Mutating a minibinder against a Bacteroidota thioredoxin family protein

The target is a thioredoxin family protein from Bacteroidota, possibly one domain of a longer chain.

Target sequence: MEFLTNKNFDQKVLHNEKPVLVEIMTSSCPNCAAFDPIYKATEQANAEKADFFQLNAEDYLSIAKRYKVFGVPTLLYFRHGILVKKKSGIQSQEKMEKSISLIIGFSPEEAAAHEHKSLIQKLFGK

Starting minibinder, 89 residues: SPELRRIMRLAKSLLERILKPARREIKERLGVDIGIFDVDKIQAVFEGGRYYLKIHFMHEGEMGSYLYRVSKRDYERFRYYMKRMEELQ

Co-folded model of the target and the binder:
């Protein structure tokens, strides 16, 4: 499982031709440790369909802030350089695979139309 | 869907009523003046026999949170609306 840095994030995530999953985690996070085998098994089963990465928020807090990650683990899904899904907490392999199947079919226009919105943006924004 | 729009209106109405006094309390207690769009995530929290909404916000590039006490009724309504929005998406 590859870890992202501020130097490789754009190329590995934003300029990737495949769906990308990024787990935001920390080294001393029990739920992250519990999620780790599920995330790795999901990567192994879906390596041809999507790229999977981890990012340590203790090392790269600016990236965690950019995506407004308030807790760990948090799983970010990107398609065509656009954040299309953000999920807090441990995710099942089935849920991750369902999400990959959905977003792999997105055109750039569909990814833009599905850009992740916060609750406040959904209720009060445009 | 008409049902999703109805649930979103109800959620919006609830949060309009809660966030105004919550933002005032955050300003008074933390000295932080946030706008509604500075709020990003809200979590229902039951702790110490009390019902809260934990409000997550960004202020001047920094992440913050505040545990705002609510009634059991508002807590349960918030949870219901979030659950229904998830189901109807």
């Amino acid at each position: 499982m590859e870890f992202l840095t501020n130097k490789n994030f754009d190329q590995k995530v934003l300029h990737n031709e495949k769906p990308v999953l990024v787990e935001i985690m920390t080294s001393s996070c029990p739920n992250c440790a519990a999620f780790d085998p599920i995330y790795k098994a999901t990567e192994q089963a879906n390596a041809e369909k999507a790229d999977f990465f981890q990012l340590n928020a203790e090392d790269y807090l600016s990236i965690a802030k950019r995506y407004k990650v308030f807790g760990v683990p948090t799983l970010l899904y990107f398609r065509h350089g656009i954040l299309v899904k953000k999920k807090s907490g441990i995710q099942s392999q089935e849920k991750m695979e369902k999400s990959i199947s959905l977003i792999i079919g997105f055109s750039p226009e569909e990814a833009a139309a599905h850009e992740h919105k916060s609750l406040i943006q959904k209720l009060f924004g445009k | 869907s008409p049902e999703l729009r109805r649930i979103m209106r109800l959620a919006k109405s609830l949060l309009e009523r809660i966030l105004k006094p919550a933002r005032r309390e955050i300003k008074e207690r933390l000295g932080v003046d946030i706008g509604i769009f500075d709020v990003d995530k809200i979590q229902a929290v039951f702790e110490g026999g009390r019902y809260y909404l934990k409000i997550h916000f960004m202020h001047e590039g920094e992440m913050g949170s505040y545990l705002y006490r609510v009634s059991k009724r508002d807590y349960e309504r918030f949870r219901y609306y979030m659950k229904r929005m998830e189901e109807l998406q």

The site spans two main patches of the target. One runs from K65 to F70, mixing lysines with an aromatic ring. The other is a C-terminal helical stretch bearing L119, I120, L123 and F124. A strand carrying K86 and S88 also contributes.

All structures and binding changes here are computed, with nothing measured at the bench. Each candidate puts mutations into the template, the best binder so far, and replaces it only if it is predicted to bind better.

1. Flag on A11->L, K12->N, K41->H and M58->Y: a large predicted affinity loss. In the template, helix 1 residues A11 and K12 rest on target L123, with K12 also covering F124. On the binder's strands, M58 lies against target F70 and K41 grazes it. The candidate cannot be placed reliably, so its contacts are unknown and no single mutation can be blamed. The template stays.

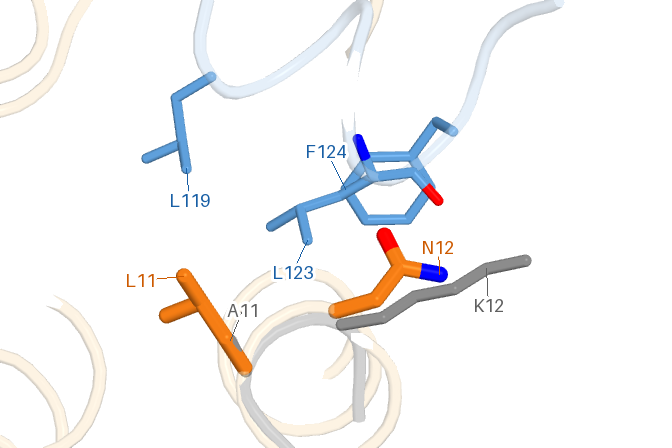
K12->N and A11->L overlaid on the template's pose near target L119, L123 and F124, with old side chains gray, new ones orange and target residues blue. In every panel, a dashed line is a polar contact in that particular model; the description keeps to bonds found in a majority of the models.

2. L15->E, F37->Y and M58->W are computed to set complex formation back sharply. Before mutation, L15 in helix 1 meets target L119 and F124, loop residue F37 covers target I120, F124 and G125, and M58 meets target F70. No dependable pose emerges. A charge among hydrophobic side chains could be costly, as could the added hydroxyl or the bulky indole. All three are dropped.

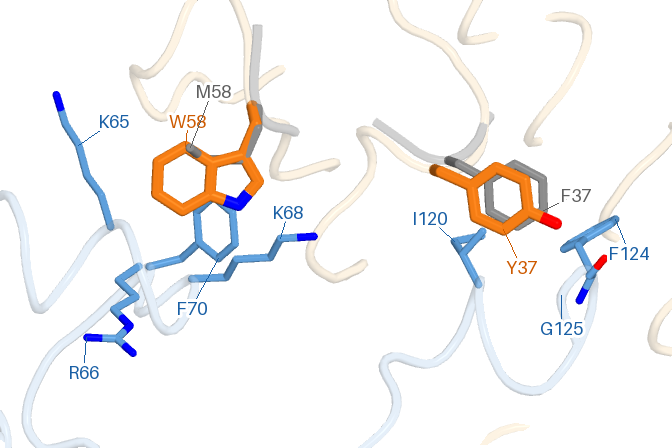
F37->Y and M58->W overlaid on the template's pose, with target K65, K68, F70, I120 and F124.

3. E16->W, I36->L and F37->T on the target: a predicted impairment. W16 keeps helix 1 against target F124, and L36 keeps the loop on target I120 and F124. T37, however, gives up the ring's hold on target I120, F124 and G125 and only brushes K68. Binder E62 also loses its salt bridge to target K65, and binder M85 leaves target L119. The missing ring is the likeliest cause, though it is not isolated here. The template stays.

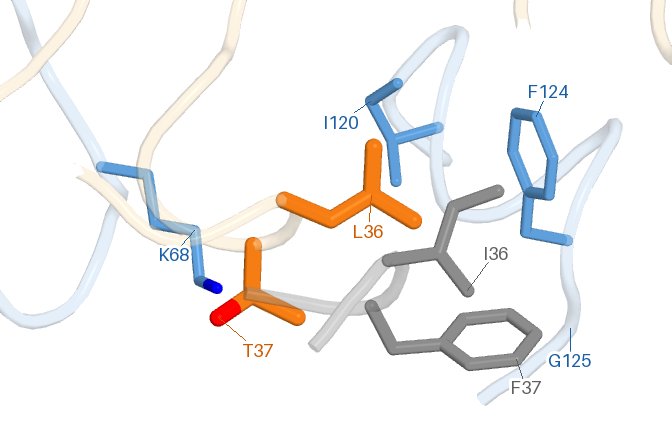
F37->T and I36->L with target K68, I120, F124 and G125.

4. Flag on E86->R: a steep fall in modelled affinity. E86, in helix 2, forms a salt bridge with target K87. Arginine reverses the charge beside that lysine, plausibly turning attraction into repulsion, although the candidate's placement is too uncertain to show this. E86 is retained.

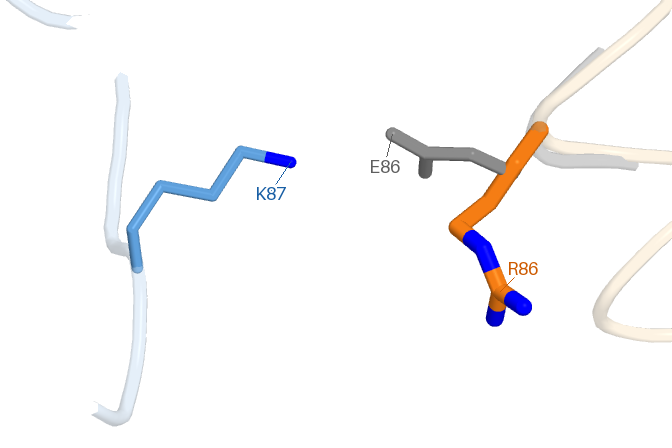
E86->R overlaid on the template's pose beside target K87.

5. G64->I brings a predicted gain in complex formation. Position 64, in strand 3, only skims target F70 with either residue, and binder D40 loses its salt bridge to target K86, so the contacts do not explain the gain. Isoleucine suits a strand much better than glycine and may steady the sheet that faces the target. This candidate becomes the template.

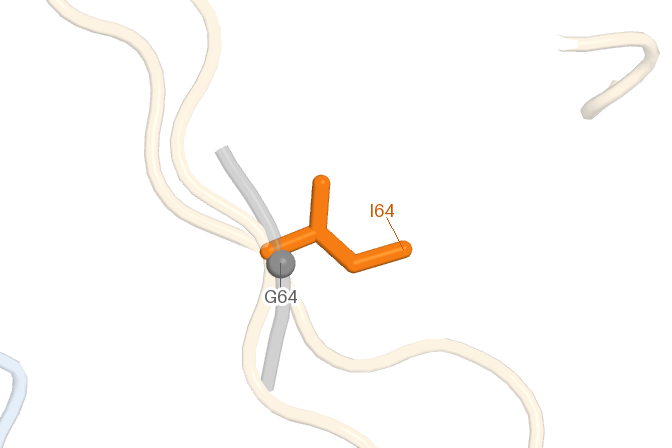
G64->I, with no target residue close enough to draw.

6. F37->T on the target: a large predicted impairment. The phenylalanine spreads over target I120, F124 and G125, whereas threonine makes no lasting contact. Binder M58, G61 and M63 also let go of target K65. Tested alone, this mutation suggests that a small, polar side chain cannot replace the ring, and that the cost reaches the other patch. F37 stays.

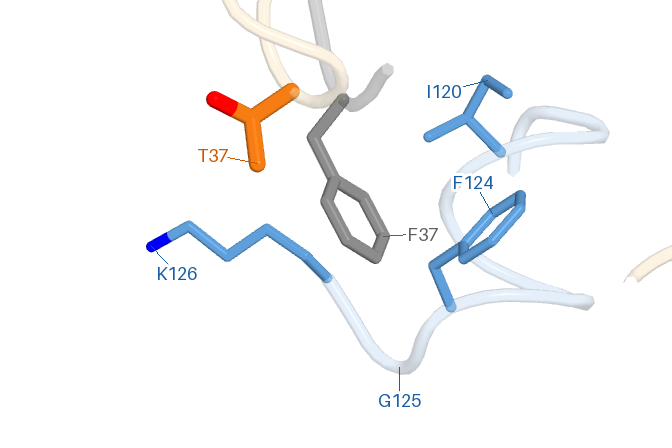
F37->T with target I120, F124, G125 and K126.

7. Flag on L30->Q: essentially no change in predicted affinity. Neither residue at this helix 1 position has a persistent contact with the target, which probably explains why a polar replacement is tolerated. It is not carried forward.

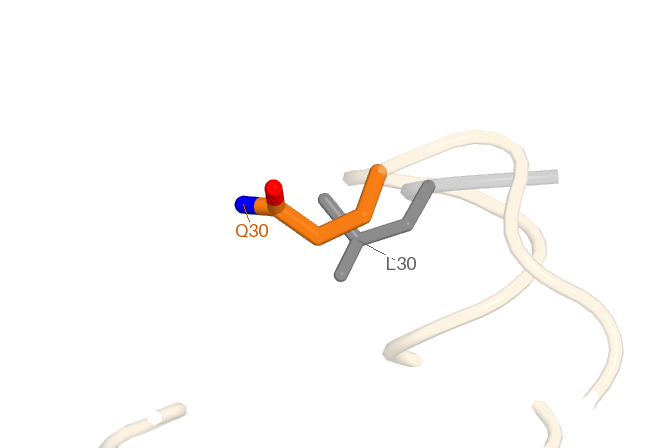
L30->Q, with no target residue within drawing range.

8. I36->W, V39->Y and I64->F are modelled as a heavy loss for complex formation. In the template's loop, I36 and V39 both touch target I120, and I36 also meets F124, while I64 sits at the edge of target F70. Three compact, branched side chains become aromatic at once, and no trustworthy pose results. Crowding around target I120 is one possible reason. The template stays.

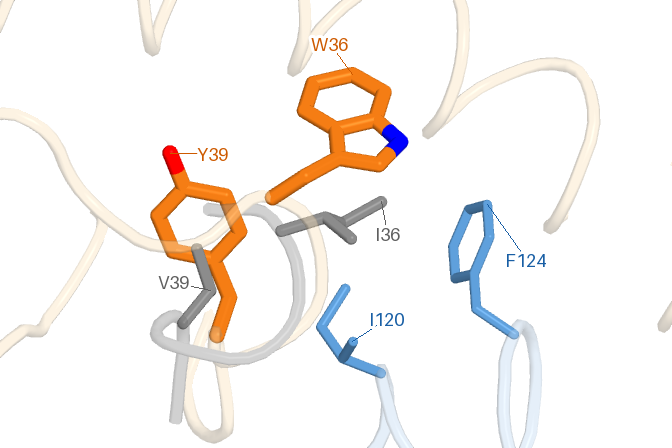
I36->W and V39->Y overlaid on the template's pose near target I120 and F124.

9. F57->Y on the target: a predicted impairment. F57, in strand 2, has only a glancing contact with target F70, and Y57 loses it. Binder K41 drops its hydrogen bond to target S88, while binder M58 and M63 leave target K65. The effect looks indirect, perhaps because the added hydroxyl disturbs how the sheet sits. F57 is retained.

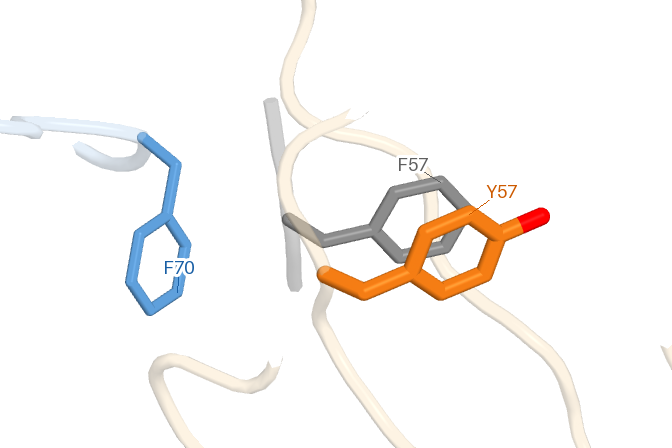
F57->Y beside target F70.

10. Flag on L15->Q, I36->P and E86->D: a large expected affinity loss. The mutations put a polar group where L15 meets target L119 and F124, constrain the loop where I36 meets target I120 and F124, and shorten the acid that reaches target K87. Any of these could hurt, and with no credible pose their effects cannot be separated. None is kept.

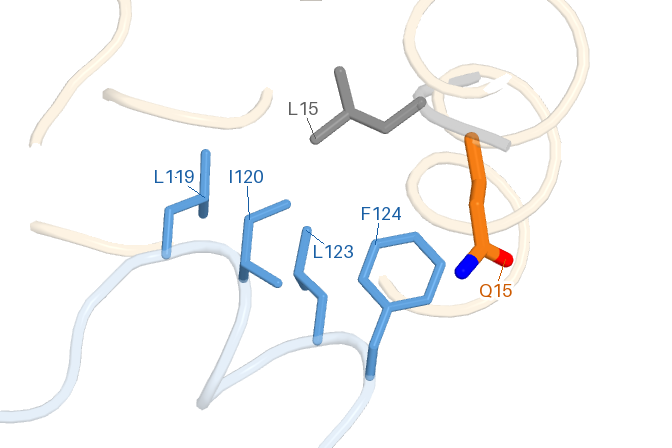
L15->Q overlaid on the template's pose among target L119, I120, L123 and F124.

11. A11->L, D40->E and K41->E together improve computed complex formation. L11 offers target L123 more hydrophobic surface than alanine does. In strand 1, E40 keeps the aspartate's contacts with target K68 and F70, including the K68 salt bridge, and E41 still hydrogen bonds to target S88. Binder M63 gains target K68 as binder M58 leaves target K65. Replacing a lysine with an acid may suit this lysine-rich surface, but the credit is shared. All three enter the template, including the A11->L seen in candidate 1.

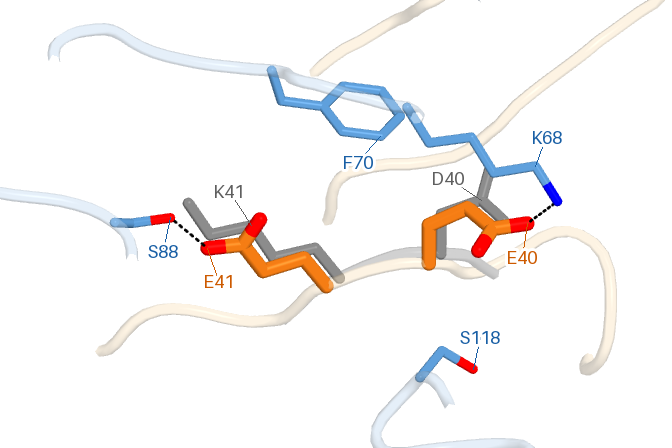
D40->E and K41->E with target K68, F70, S88 and S118.

12. R5->M, E16->A, V39->I and M85->F on the target: a predicted improvement. Position 5 remains out of contact, A16 still touches target F124, and I39 still meets target I120. In helix 2, F85 keeps the methionine's contact with target L119 and adds K122. Binder F37 now reaches target Q121, and binder Q89 hydrogen bonds to target K122. Fuller coverage of the target's C-terminal helix may explain the gain, though no mutation is isolated. All four join the template.

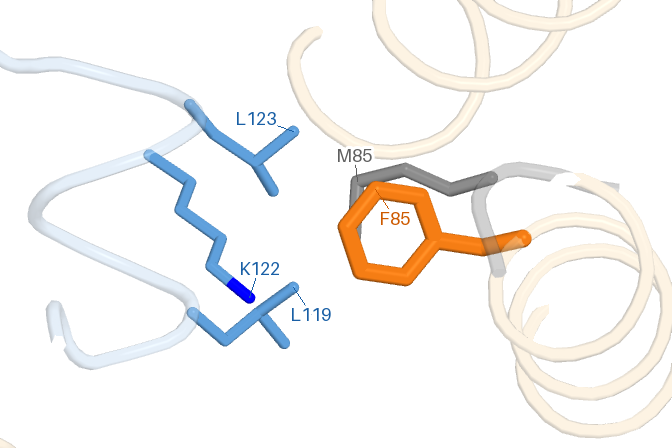
M85->F with target L119, K122 and L123.

13. Flag on L15->F, E40->Q and G61->Y: a sharp drop in predicted affinity. F15 extends from target F124 to L119, I120 and L123, and loop residue Y61 makes a backbone hydrogen bond to target K65, which glycine only grazes. Q40 stays on target K68 and F70 but loses the salt bridge that E40 now makes with K86. Binder A16 leaves target F124, and binder Q89 loses its bond to target K122. The lost charge or a wedging ring at 15 may outweigh the new contacts. The template stays.

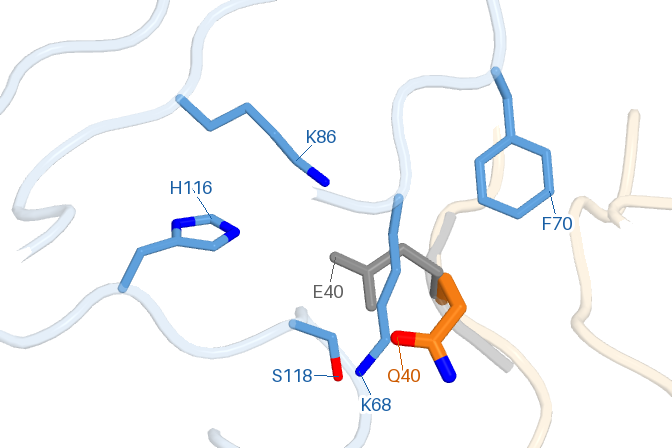
E40->Q with target K68, F70, K86, H116 and S118.

14. M58->Q carries a predicted cost for complex formation. The strand 2 methionine lies against target K68 and F70, while glutamine keeps only K68. The two side chains are similar in length, so the polar amide is probably a poorer partner for the aromatic ring. M58 is retained.

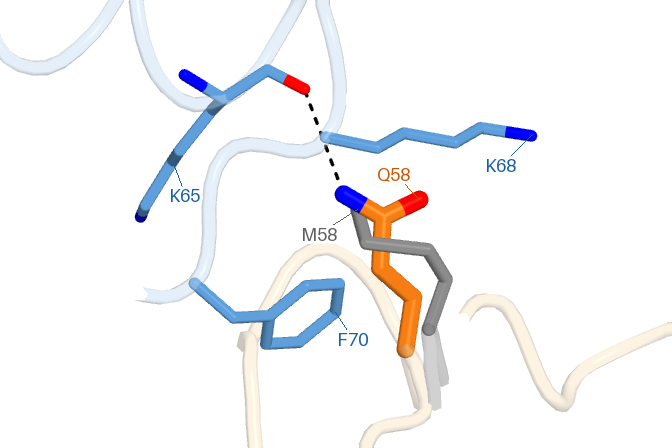
M58->Q with target K65, K68 and F70.

15. H56->I on the target: a large predicted impairment. Both residues touch target F70 from strand 2, but with isoleucine the neighbours slip. Binder E40 loses target F70 and its K86 salt bridge, and binder M58 loses target K68. The flat histidine may seat the sheet in a way a branched side chain cannot, so greater hydrophobicity does not seem sufficient here. H56 stays.

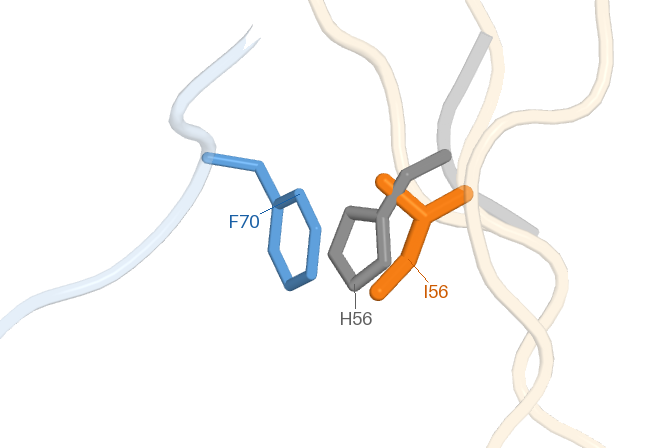
H56->I beside target F70.

16. Flag on L15->Q, F37->M and M82->W: a modelled affinity loss. Q15 still touches target F124. M37 keeps target Q121 and F124 but gives up I120 and G125, while W82 in helix 2 adds target I120 to L119. Binder F85, E86 and Q89 gain contacts along that target helix, yet the Q89 hydrogen bond and the A16 contact with target F124 disappear. The new contacts apparently do not compensate for reduced coverage at 37 and a polar residue at 15. None is kept.

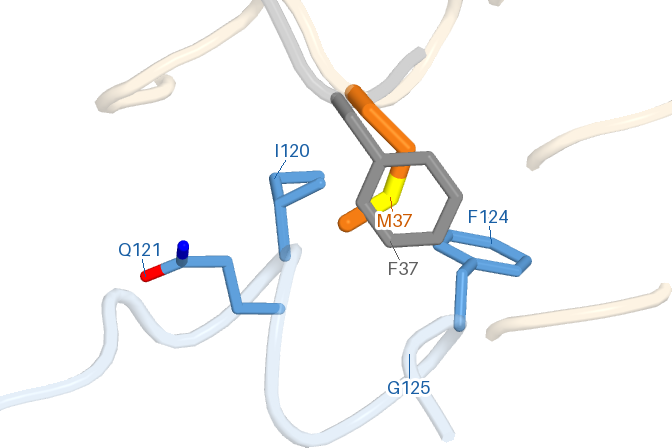
F37->M with target I120, Q121, F124 and G125.

17. I36->Y, E40->Y and I64->F are predicted to weaken complex formation. Y36 holds target F124 but loses I120. Y40 stays against target K68 and F70 without the K86 salt bridge, and F64 loses the faint contact with target F70. Binder E41 and Q43 move onto target F70 as binder M58 leaves it, and E41 no longer bonds to target S88. The rings seem to trade away well-matched contacts, though their separate costs are unknown. The template stays.

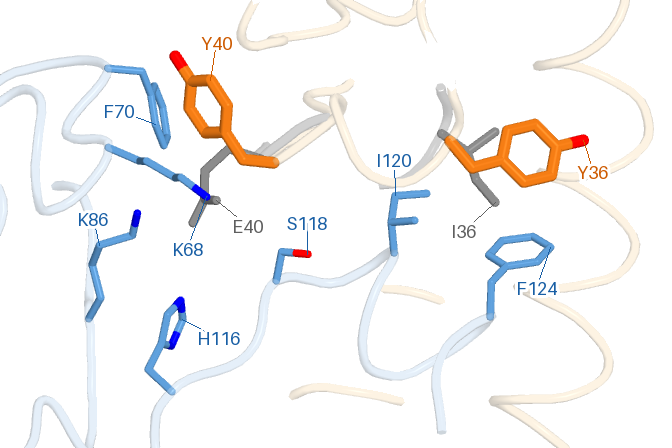
E40->Y and I36->Y with target K68, F70, K86, I120 and F124.

18. F57->L on the target: a predicted wash. Leucine skims target F70 just as phenylalanine does. Binder M63 exchanges target K68 for V69, and binder M58 leaves target F70, with no evident net cost. Taken with F57->Y, this suggests that position 57 needs a nonpolar side chain but not necessarily a ring. The template is unchanged.

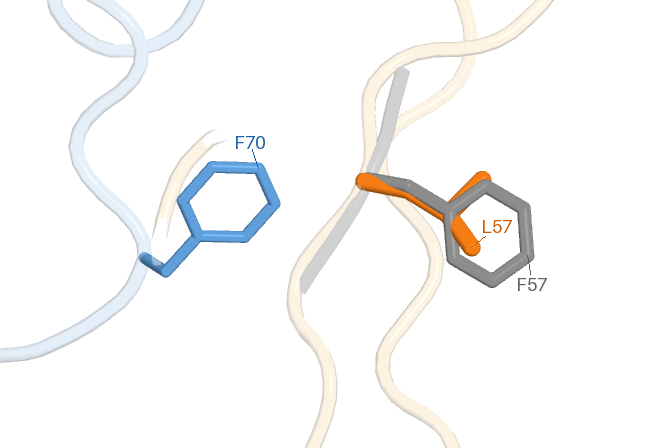
F57->L beside target F70.

19. Flag on K12->R, L15->P and E62->D: a large computed affinity loss. R12 preserves the lysine's contacts with target L123 and F124, including a hydrogen bond to the L123 backbone. P15 still touches target F124, and D62 keeps the strand 3 salt bridge to target K65. Binder M63 gains target V69, but binder A16 and Q89 lose their links to target F124 and K122. The direct contacts explain little, and proline distorting helix 1 is a plausible but untested cause. The template stays.

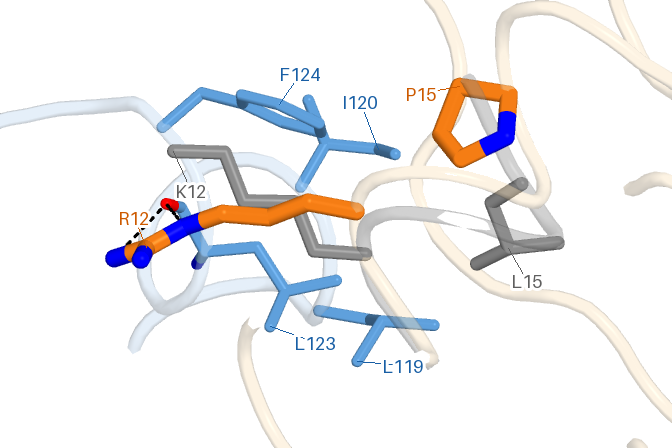
K12->R and L15->P with target L119, I120, L123 and F124.

The best design is candidate 12, carrying R5->M, A11->L, E16->A, V39->I, D40->E, K41->E, G64->I and M85->F. It is predicted to bind far better than the starting binder, with a confidently modelled interface.

Final sequence: SPELMRIMRLLKSLLARILKPARREIKERLGVDIGIFDIEEIQAVFEGGRYYLKIHFMHEGEMISYLYRVSKRDYERFRYYMKRFEELQ

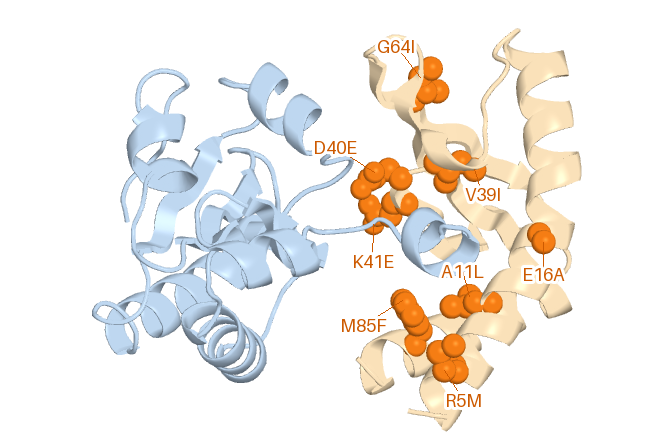
The whole final complex, with the target pale blue, the binder pale orange and side chains that differ from the start as orange spheres.

The predictions favor a binder that holds both patches at once. Around target L119, I120, L123 and F124, they favor a largely hydrophobic surface built from binder M8, L11, L15, A16, I36, F37, I39, M82 and F85, edged by hydrogen bonds from K12 and Q89. The phenylalanine at binder position 37 has the clearest support. Leucine at 15 and isoleucine at 36 also look worth keeping, although they are only ever replaced alongside other mutations.

Around target F70, the predictions favor binder H56, M58 and M63, on a sheet with a nonpolar residue at 57 and isoleucine in place of glycine at 64. Acids suit the surrounding polar residues, with binder E40 pairing with target K86, E62 with target K65, and E41 with target S88.

The predictions disfavor a small polar residue at binder position 37, an amide at 58, isoleucine at 56, tyrosine at 57 and arginine at 86. With less certainty, they argue against neutralizing E40, putting proline in helix 1 or the contact loop, and crowding positions 36 and 39 with aromatic rings. Added bulk appears to help only when the neighbouring contacts survive it.